Student: The target is a DUF1330 domain-containing protein from Pseudomonadota: MLNLLRFRENADYSHAPELAPDAPISGKDAYACYMREMLPLLQHSGGEVLFSGTSAHFLIGPATETWDYVLLVRQSSKASFLAFASDPESQRIAAHRTAAISDSRLLPVRAD

The starting design is a 75-residue minibinder: SLLEEILAEIDEIMGAPMTPAQRAEILEITKDAPLETVDKVVKAARFFLGGNTEMSPQEKFEDIVRMLRYFLSDN

Co-folded model of the target and the binder:
């Protein structure tokens, strides 16, 4: 799965105030918290991060569209993806992602 | 019932109740699928769409439909 991510300027923990840090943090920092906790769970499910990196505007594309981060994750199957995403622990950790992200795109891709 | 819980979860993800037409579309798409699998797809949709402030309820609904069609297919 290819992920395009747009971070909030300030993370929004209104949906899960019990997870909110003592001081305000950026969306980027909340996403870093999510990634730190998510990686072991992803690996346990058989998933792998193939690429991650920062981005901004398209060189060719809609002029005002921006994406702050690119993440390419391989899963062994649709079933492995669903098992990971539906797992109660992944769902709990996803609160940090929800706090971090204003918008995203999720694109299935196949290797040649 | 599990079906009623799934439908309520879709309403929560969207931030608005489904229209009768939207509900009928979900029921048609999922009619022959195991509810346990449908539940997993909707939970995955919550994972990726939850808290999104840049999408309308209709846009979220359309994404949920695409996820259901993708994950409930044999390919």

How does it sit on the target?

Tutor: On binder helix 3, Phe47 lies against target Tyr34, Phe84, Ala85, Ser90, Ala94 and Arg97, and Phe48 against target Phe81, Arg97 and Leu106. The following loop meets a polar patch, including target Arg6, Arg8, Ser102 and Asp103. On binder helix 4, Tyr70 and Phe71 gather around target Lys78. Every structure, gain, loss and tie we discuss is computed rather than measured.

Student: Round one makes the replacements F71A and N75D. How does that rank against the start?

Tutor: They look equivalent in the prediction, so the start remains the current lead. Binder Phe71 touches target Lys78, Phe81 and Leu82, while alanine keeps only Leu82. Binder position 75 also loses its backbone hydrogen bond to target Lys78. These contacts seem dispensable here.

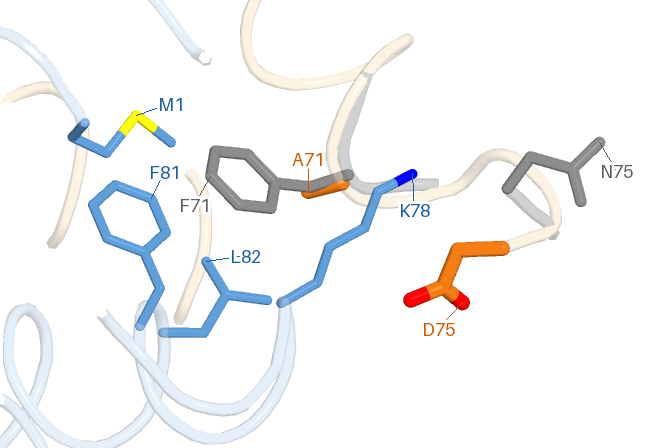
F71A and N75D near target Met1, Lys78, Phe81 and Leu82, with old side chains gray, new ones orange and target residues blue. Only one of the repeated predictions is pictured each time, with dashes for its possible hydrogen bonds; only those that persist from model to model count as bonds in the text.

Student: Does A44M tighten or loosen the modelled complex?

Tutor: It loosens it. Binder Ala44, on helix 3, only grazes target Phe81, Leu82 and Ala85. Methionine presses on all three, but binder Phe47 loses target Phe84, suggesting that the added bulk disturbs how the helix sits.

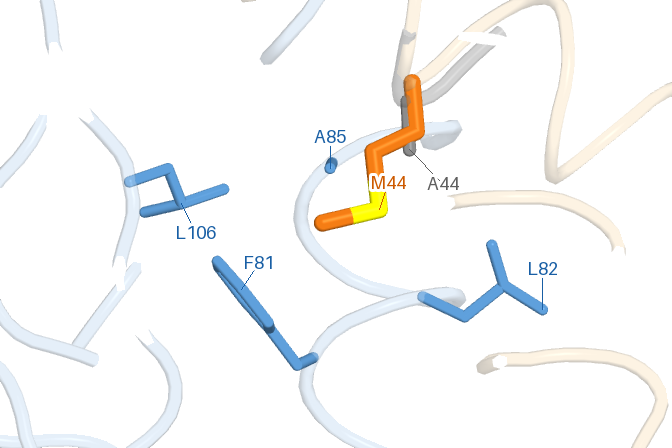
A44M beside target Phe81, Leu82, Ala85 and Leu106.

Student: Is the variant with A44F and E54Q a stronger or weaker binder?

Tutor: It is predicted to be far weaker. The new ring meets the same three target residues, while binder Phe47 loses target Tyr34 and Phe84. In the binder loop, Gln54 gives up glutamate's salt bridge to target Arg6. Crowding is again plausible, though the two effects cannot be separated.

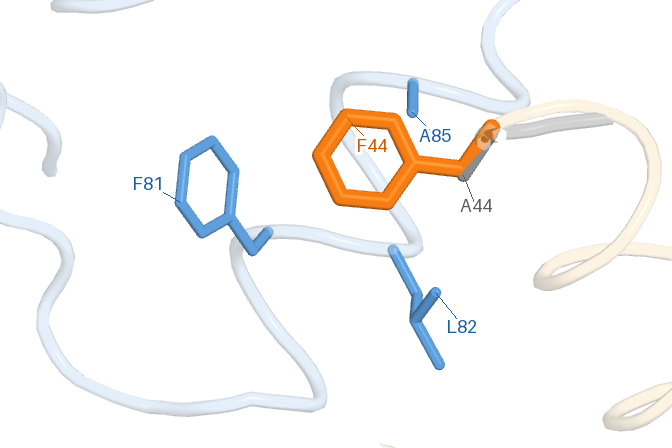
A44F beside target Phe81, Leu82 and Ala85.

Student: Are N52T and E54Y likely to harm binding?

Tutor: No, they are predicted to be neutral. Binder position 52 loses its hydrogen bond to target Asp103, and position 54 trades its bonds with target Arg6 and Ser102 for a hydrogen bond to Ser104. The loop appears to have several workable arrangements.

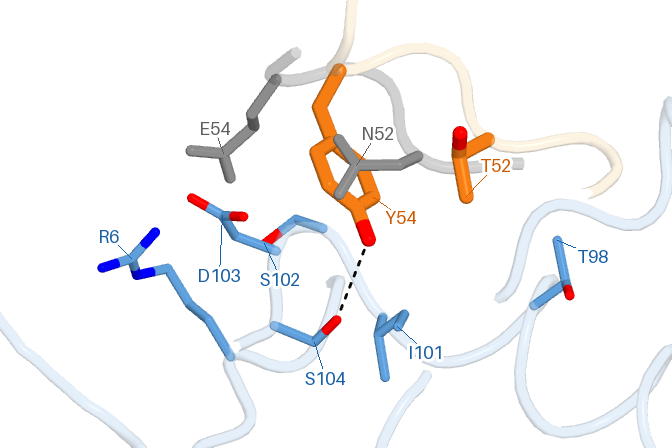
N52T and E54Y near target Arg6, Ser102, Asp103 and Ser104.

Student: Which ranks higher, A44L with Y70E or the current lead?

Tutor: The current lead, by a large predicted margin. Binder Leu44 adds bulk against target Phe81, Leu82 and Ala85, and binder Phe47 again sheds contacts. Binder Glu70 gains a salt bridge to target Lys78 but loses tyrosine's packing against target Met1 and Pro108. Either replacement could be responsible.

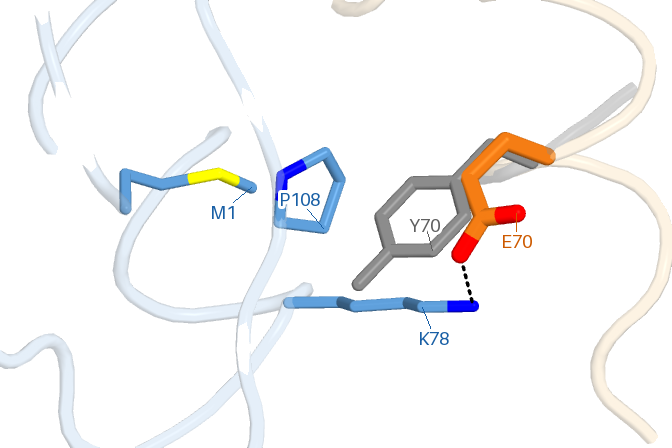
Y70E near target Met1, Lys78 and Pro108.

Student: Do Y70H and F71E tighten the complex or loosen it?

Tutor: They loosen it in the model. Binder His70 still rests on target Pro108, but no longer on Met1 or Lys78. Binder Glu71 places a charge against hydrophobic target Phe81 and Leu82, which may be costly because a carboxylate prefers water.

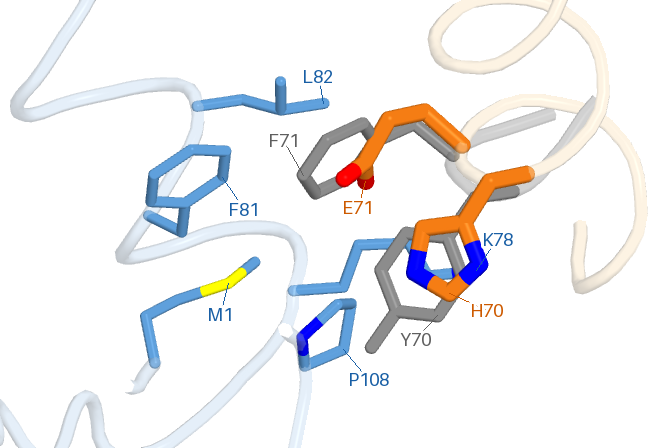
Y70H and F71E near target Met1, Lys78, Phe81, Leu82 and Pro108.

Student: Does K40T make a stronger binder or a weaker one?

Tutor: Neither, by prediction. This helix 3 position shifts its contact from target Ser86 to Leu82. Binder Phe48 and Asn52 gain hydrogen bonds to target Ser104 while other contacts lapse, apparently an even trade.

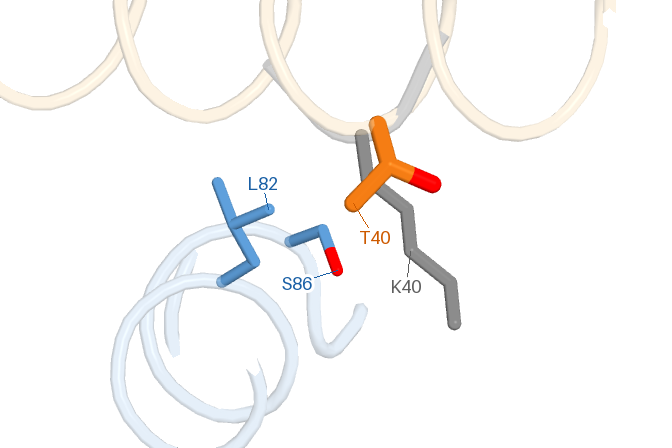
K40T near target Leu82 and Ser86.

Student: Should we expect harm from F48H and E54K?

Tutor: No, the expected effect is neutral. Binder His48 keeps target Leu106, leaves Phe81 and Arg97, and makes a backbone hydrogen bond to Ser104. Binder Lys54 loses the salt bridge to target Arg6 but still lies against Ser102 and Asp103, so that bridge seems optional.

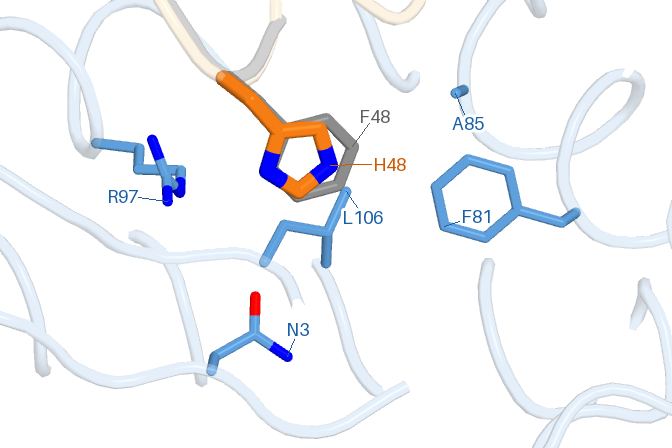
F48H near target Phe81, Arg97 and Leu106.

Student: How does D39S rank against the current lead?

Tutor: The variant is predicted to bind more strongly and becomes the current lead. Neither aspartate nor serine at this helix 3 position holds a lasting contact with the target. Binder Phe48 and Asn52 gain hydrogen bonds to target Ser104, but those also appear in neutral rounds, so the contacts do not explain the gain.

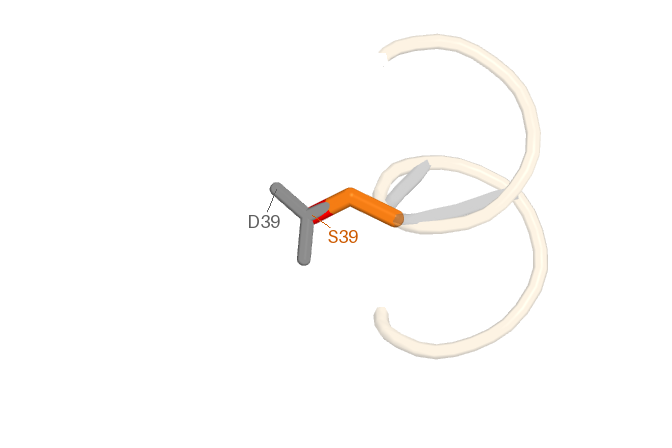
D39S, with no target residue close enough to draw.

Student: With Ser39 in place, do T53E and F71L tighten or loosen things?

Tutor: Neither; modelled binding is about the same, and they are not kept. Binder Glu53 gains a salt bridge to target Arg8 but approaches the like charge of target Asp12, and binder Glu54 loses its bridge. Binder Leu71 keeps contact with target Lys78 and Phe81, a plausible hydrophobic stand-in for phenylalanine.

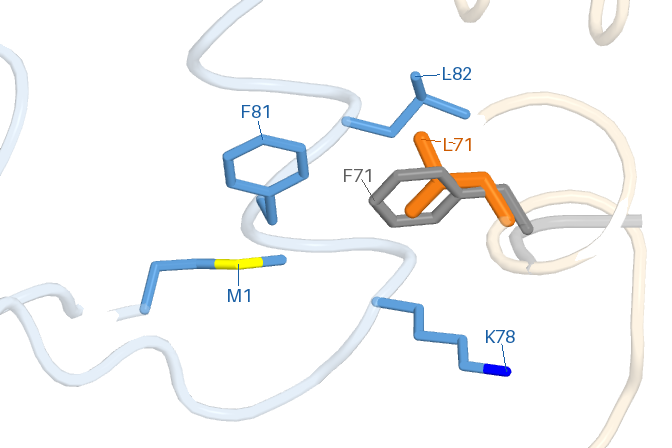
F71L near target Met1, Lys78, Phe81 and Leu82.

Student: Which describes F47L with F48Y, stronger or weaker?

Tutor: Stronger in the prediction, so both join the current lead. Binder Leu47 keeps target Ser90, Ala94 and the backbone hydrogen bond to Arg97, touching less than phenylalanine does. Binder Tyr48 preserves the packing against target Phe81 and Leu106. Leucine may fit more easily, or tyrosine's hydroxyl may suit the polar surroundings, but neither is tested alone.

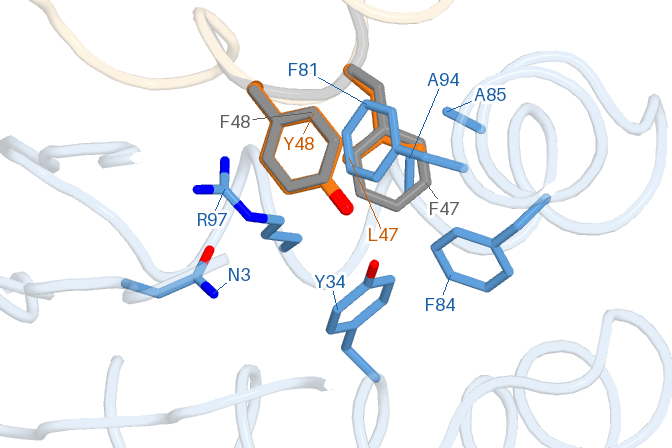
F47L and F48Y near target Tyr34, Phe81, Phe84, Ala94 and Arg97.

Student: Are A8E and T53S likely to be harmful?

Tutor: No, they are computed to be neutral, and the current lead stays. Binder position 8, on helix 1, has no lasting target contact either way. In the binder loop, Ser53 only brushes target Arg8 and Ser102, as threonine does.

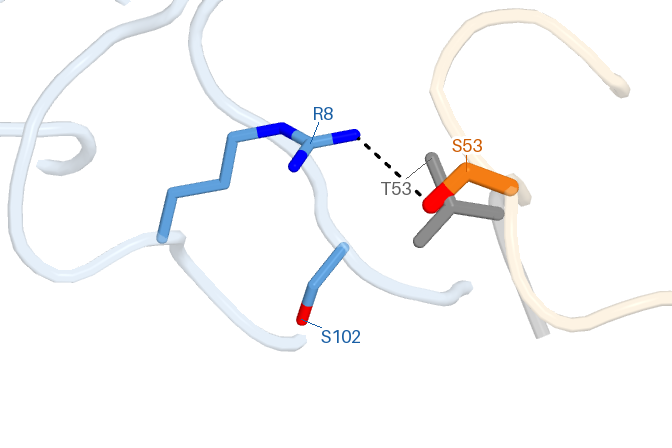
T53S near target Arg8 and Ser102.

Student: Where does L47P with N75H rank?

Tutor: Far below the current lead in predicted binding. Binder Pro47 loses target Ser90, binder His75 loses the backbone bond to target Lys78, and the hydrogen bonds to target Ser104 disappear. Proline lacks the amide hydrogen that a helix uses, so distortion of helix 3 is a reasonable suspect, though unproven.

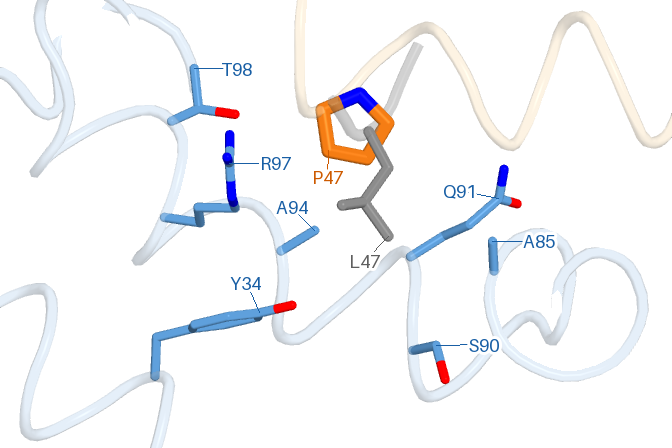
L47P near target Ser90, Ala94 and Arg97.

Student: Does G51A tighten or loosen the modelled complex?

Tutor: It loosens it. Binder Gly51 makes a backbone hydrogen bond to target Arg8; alanine loses it and leans on target Thr98 and Ile101. Glycine allows backbone angles that other residues resist, and this loop may need that freedom.

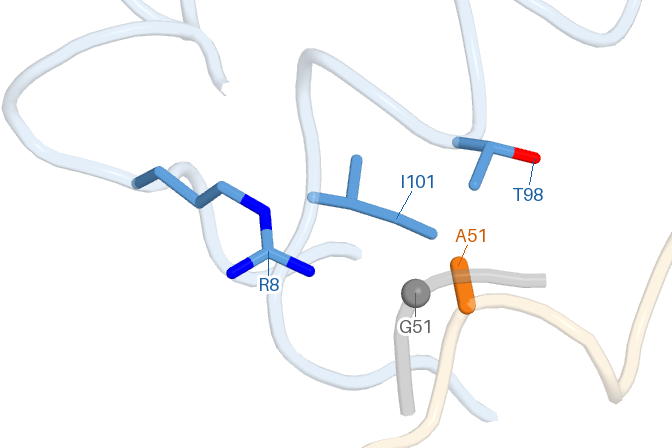
G51A near target Arg8, Thr98 and Ile101.

Student: Is Y70D with N75W a stronger or weaker binder?

Tutor: A weaker one, the model says. Binder Asp70 forms a salt bridge with target Lys78 but gives up the ring's packing against Lys78 and Pro108. Binder Trp75 swaps a backbone hydrogen bond for contact with target Ala79 and Leu82. As with Y70E, a charge pair may be a poor substitute for the ring.

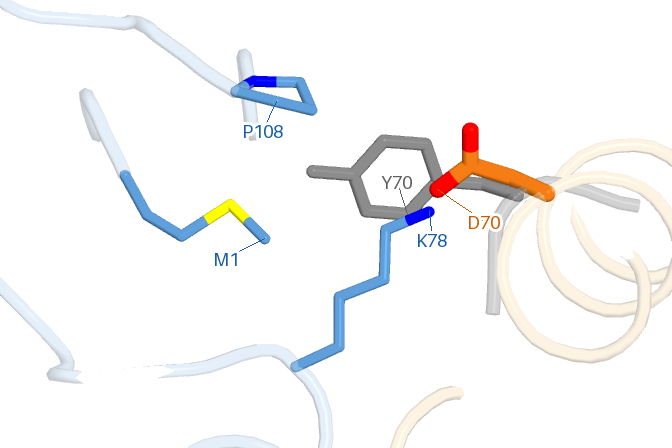
Y70D near target Met1, Lys78 and Pro108.

Student: Would K40L and F71R harm binding?

Tutor: Yes, the predicted harm is large. Binder Leu40 touches target Ser86 just as lysine does. Binder Arg71 retains target Leu82 but loses Met1, Lys78 and Phe81, and the bonds to target Ser104 vanish too. Since alanine is tolerated at 71 in an earlier design, a bulky charge in this hydrophobic patch is a likelier problem than lost packing alone.

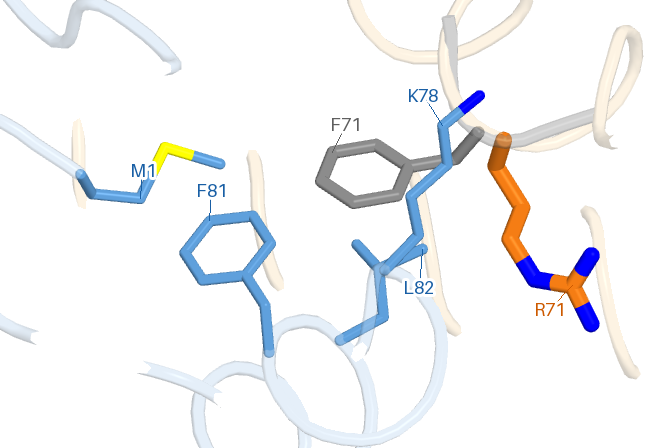
F71R near target Met1, Lys78, Phe81 and Leu82.

Student: Which binds more strongly, T53S with M55K or the current lead?

Tutor: The variant, according to the prediction, and both replacements are kept. Binder Met55 has no lasting target contact, whereas lysine forms a salt bridge with target Asp103 and a hydrogen bond to the Ser104 backbone, despite nearby target Arg105. Binder Ser53 now bonds to target Arg8 and the Ser102 backbone. T53S is neutral alongside A8E, which points toward Lys55, although the two may cooperate.

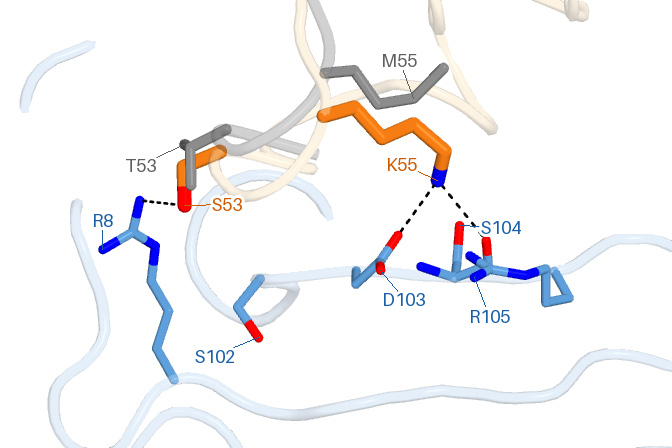
T53S and M55K near target Arg8, Ser102, Asp103, Ser104 and Arg105.

Student: Which design is best overall?

Tutor: The one carrying D39S, F47L, F48Y, T53S and M55K. It is predicted to bind far better than the start, with a confidently modelled interface: SLLEEILAEIDEIMGAPMTPAQRAEILEITKDAPLETVSKVVKAARLYLGGNSEKSPQEKFEDIVRMLRYFLSDN

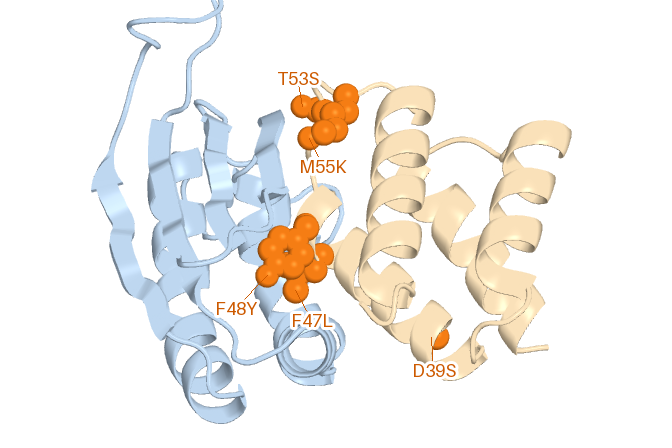
The final complex, with the target pale blue, the binder pale orange and side chains that differ from the start as orange spheres.

Student: So what does this target want from a binder?

Tutor: The predictions favor hydrophobic packing from two helices beside a polar loop. On binder helix 3, they favor Leu47 against target Ser90 and Ala94, paired with Tyr48 against target Phe81 and Leu106, plus a small Ala44 and serine over aspartate at 39. On helix 4, they favor Tyr70 and a nonpolar residue at 71. In the binder loop, they favor Gly51, and Ser53 with Lys55 to engage target Arg8 and Ser102 through Ser104, while binder position 54 is fairly permissive.

They disfavor bulk at binder position 44 and alanine at 51. From paired replacements only, they also disfavor proline at 47 and charges at 70 or 71. An added contact or salt bridge does not by itself mean better predicted binding.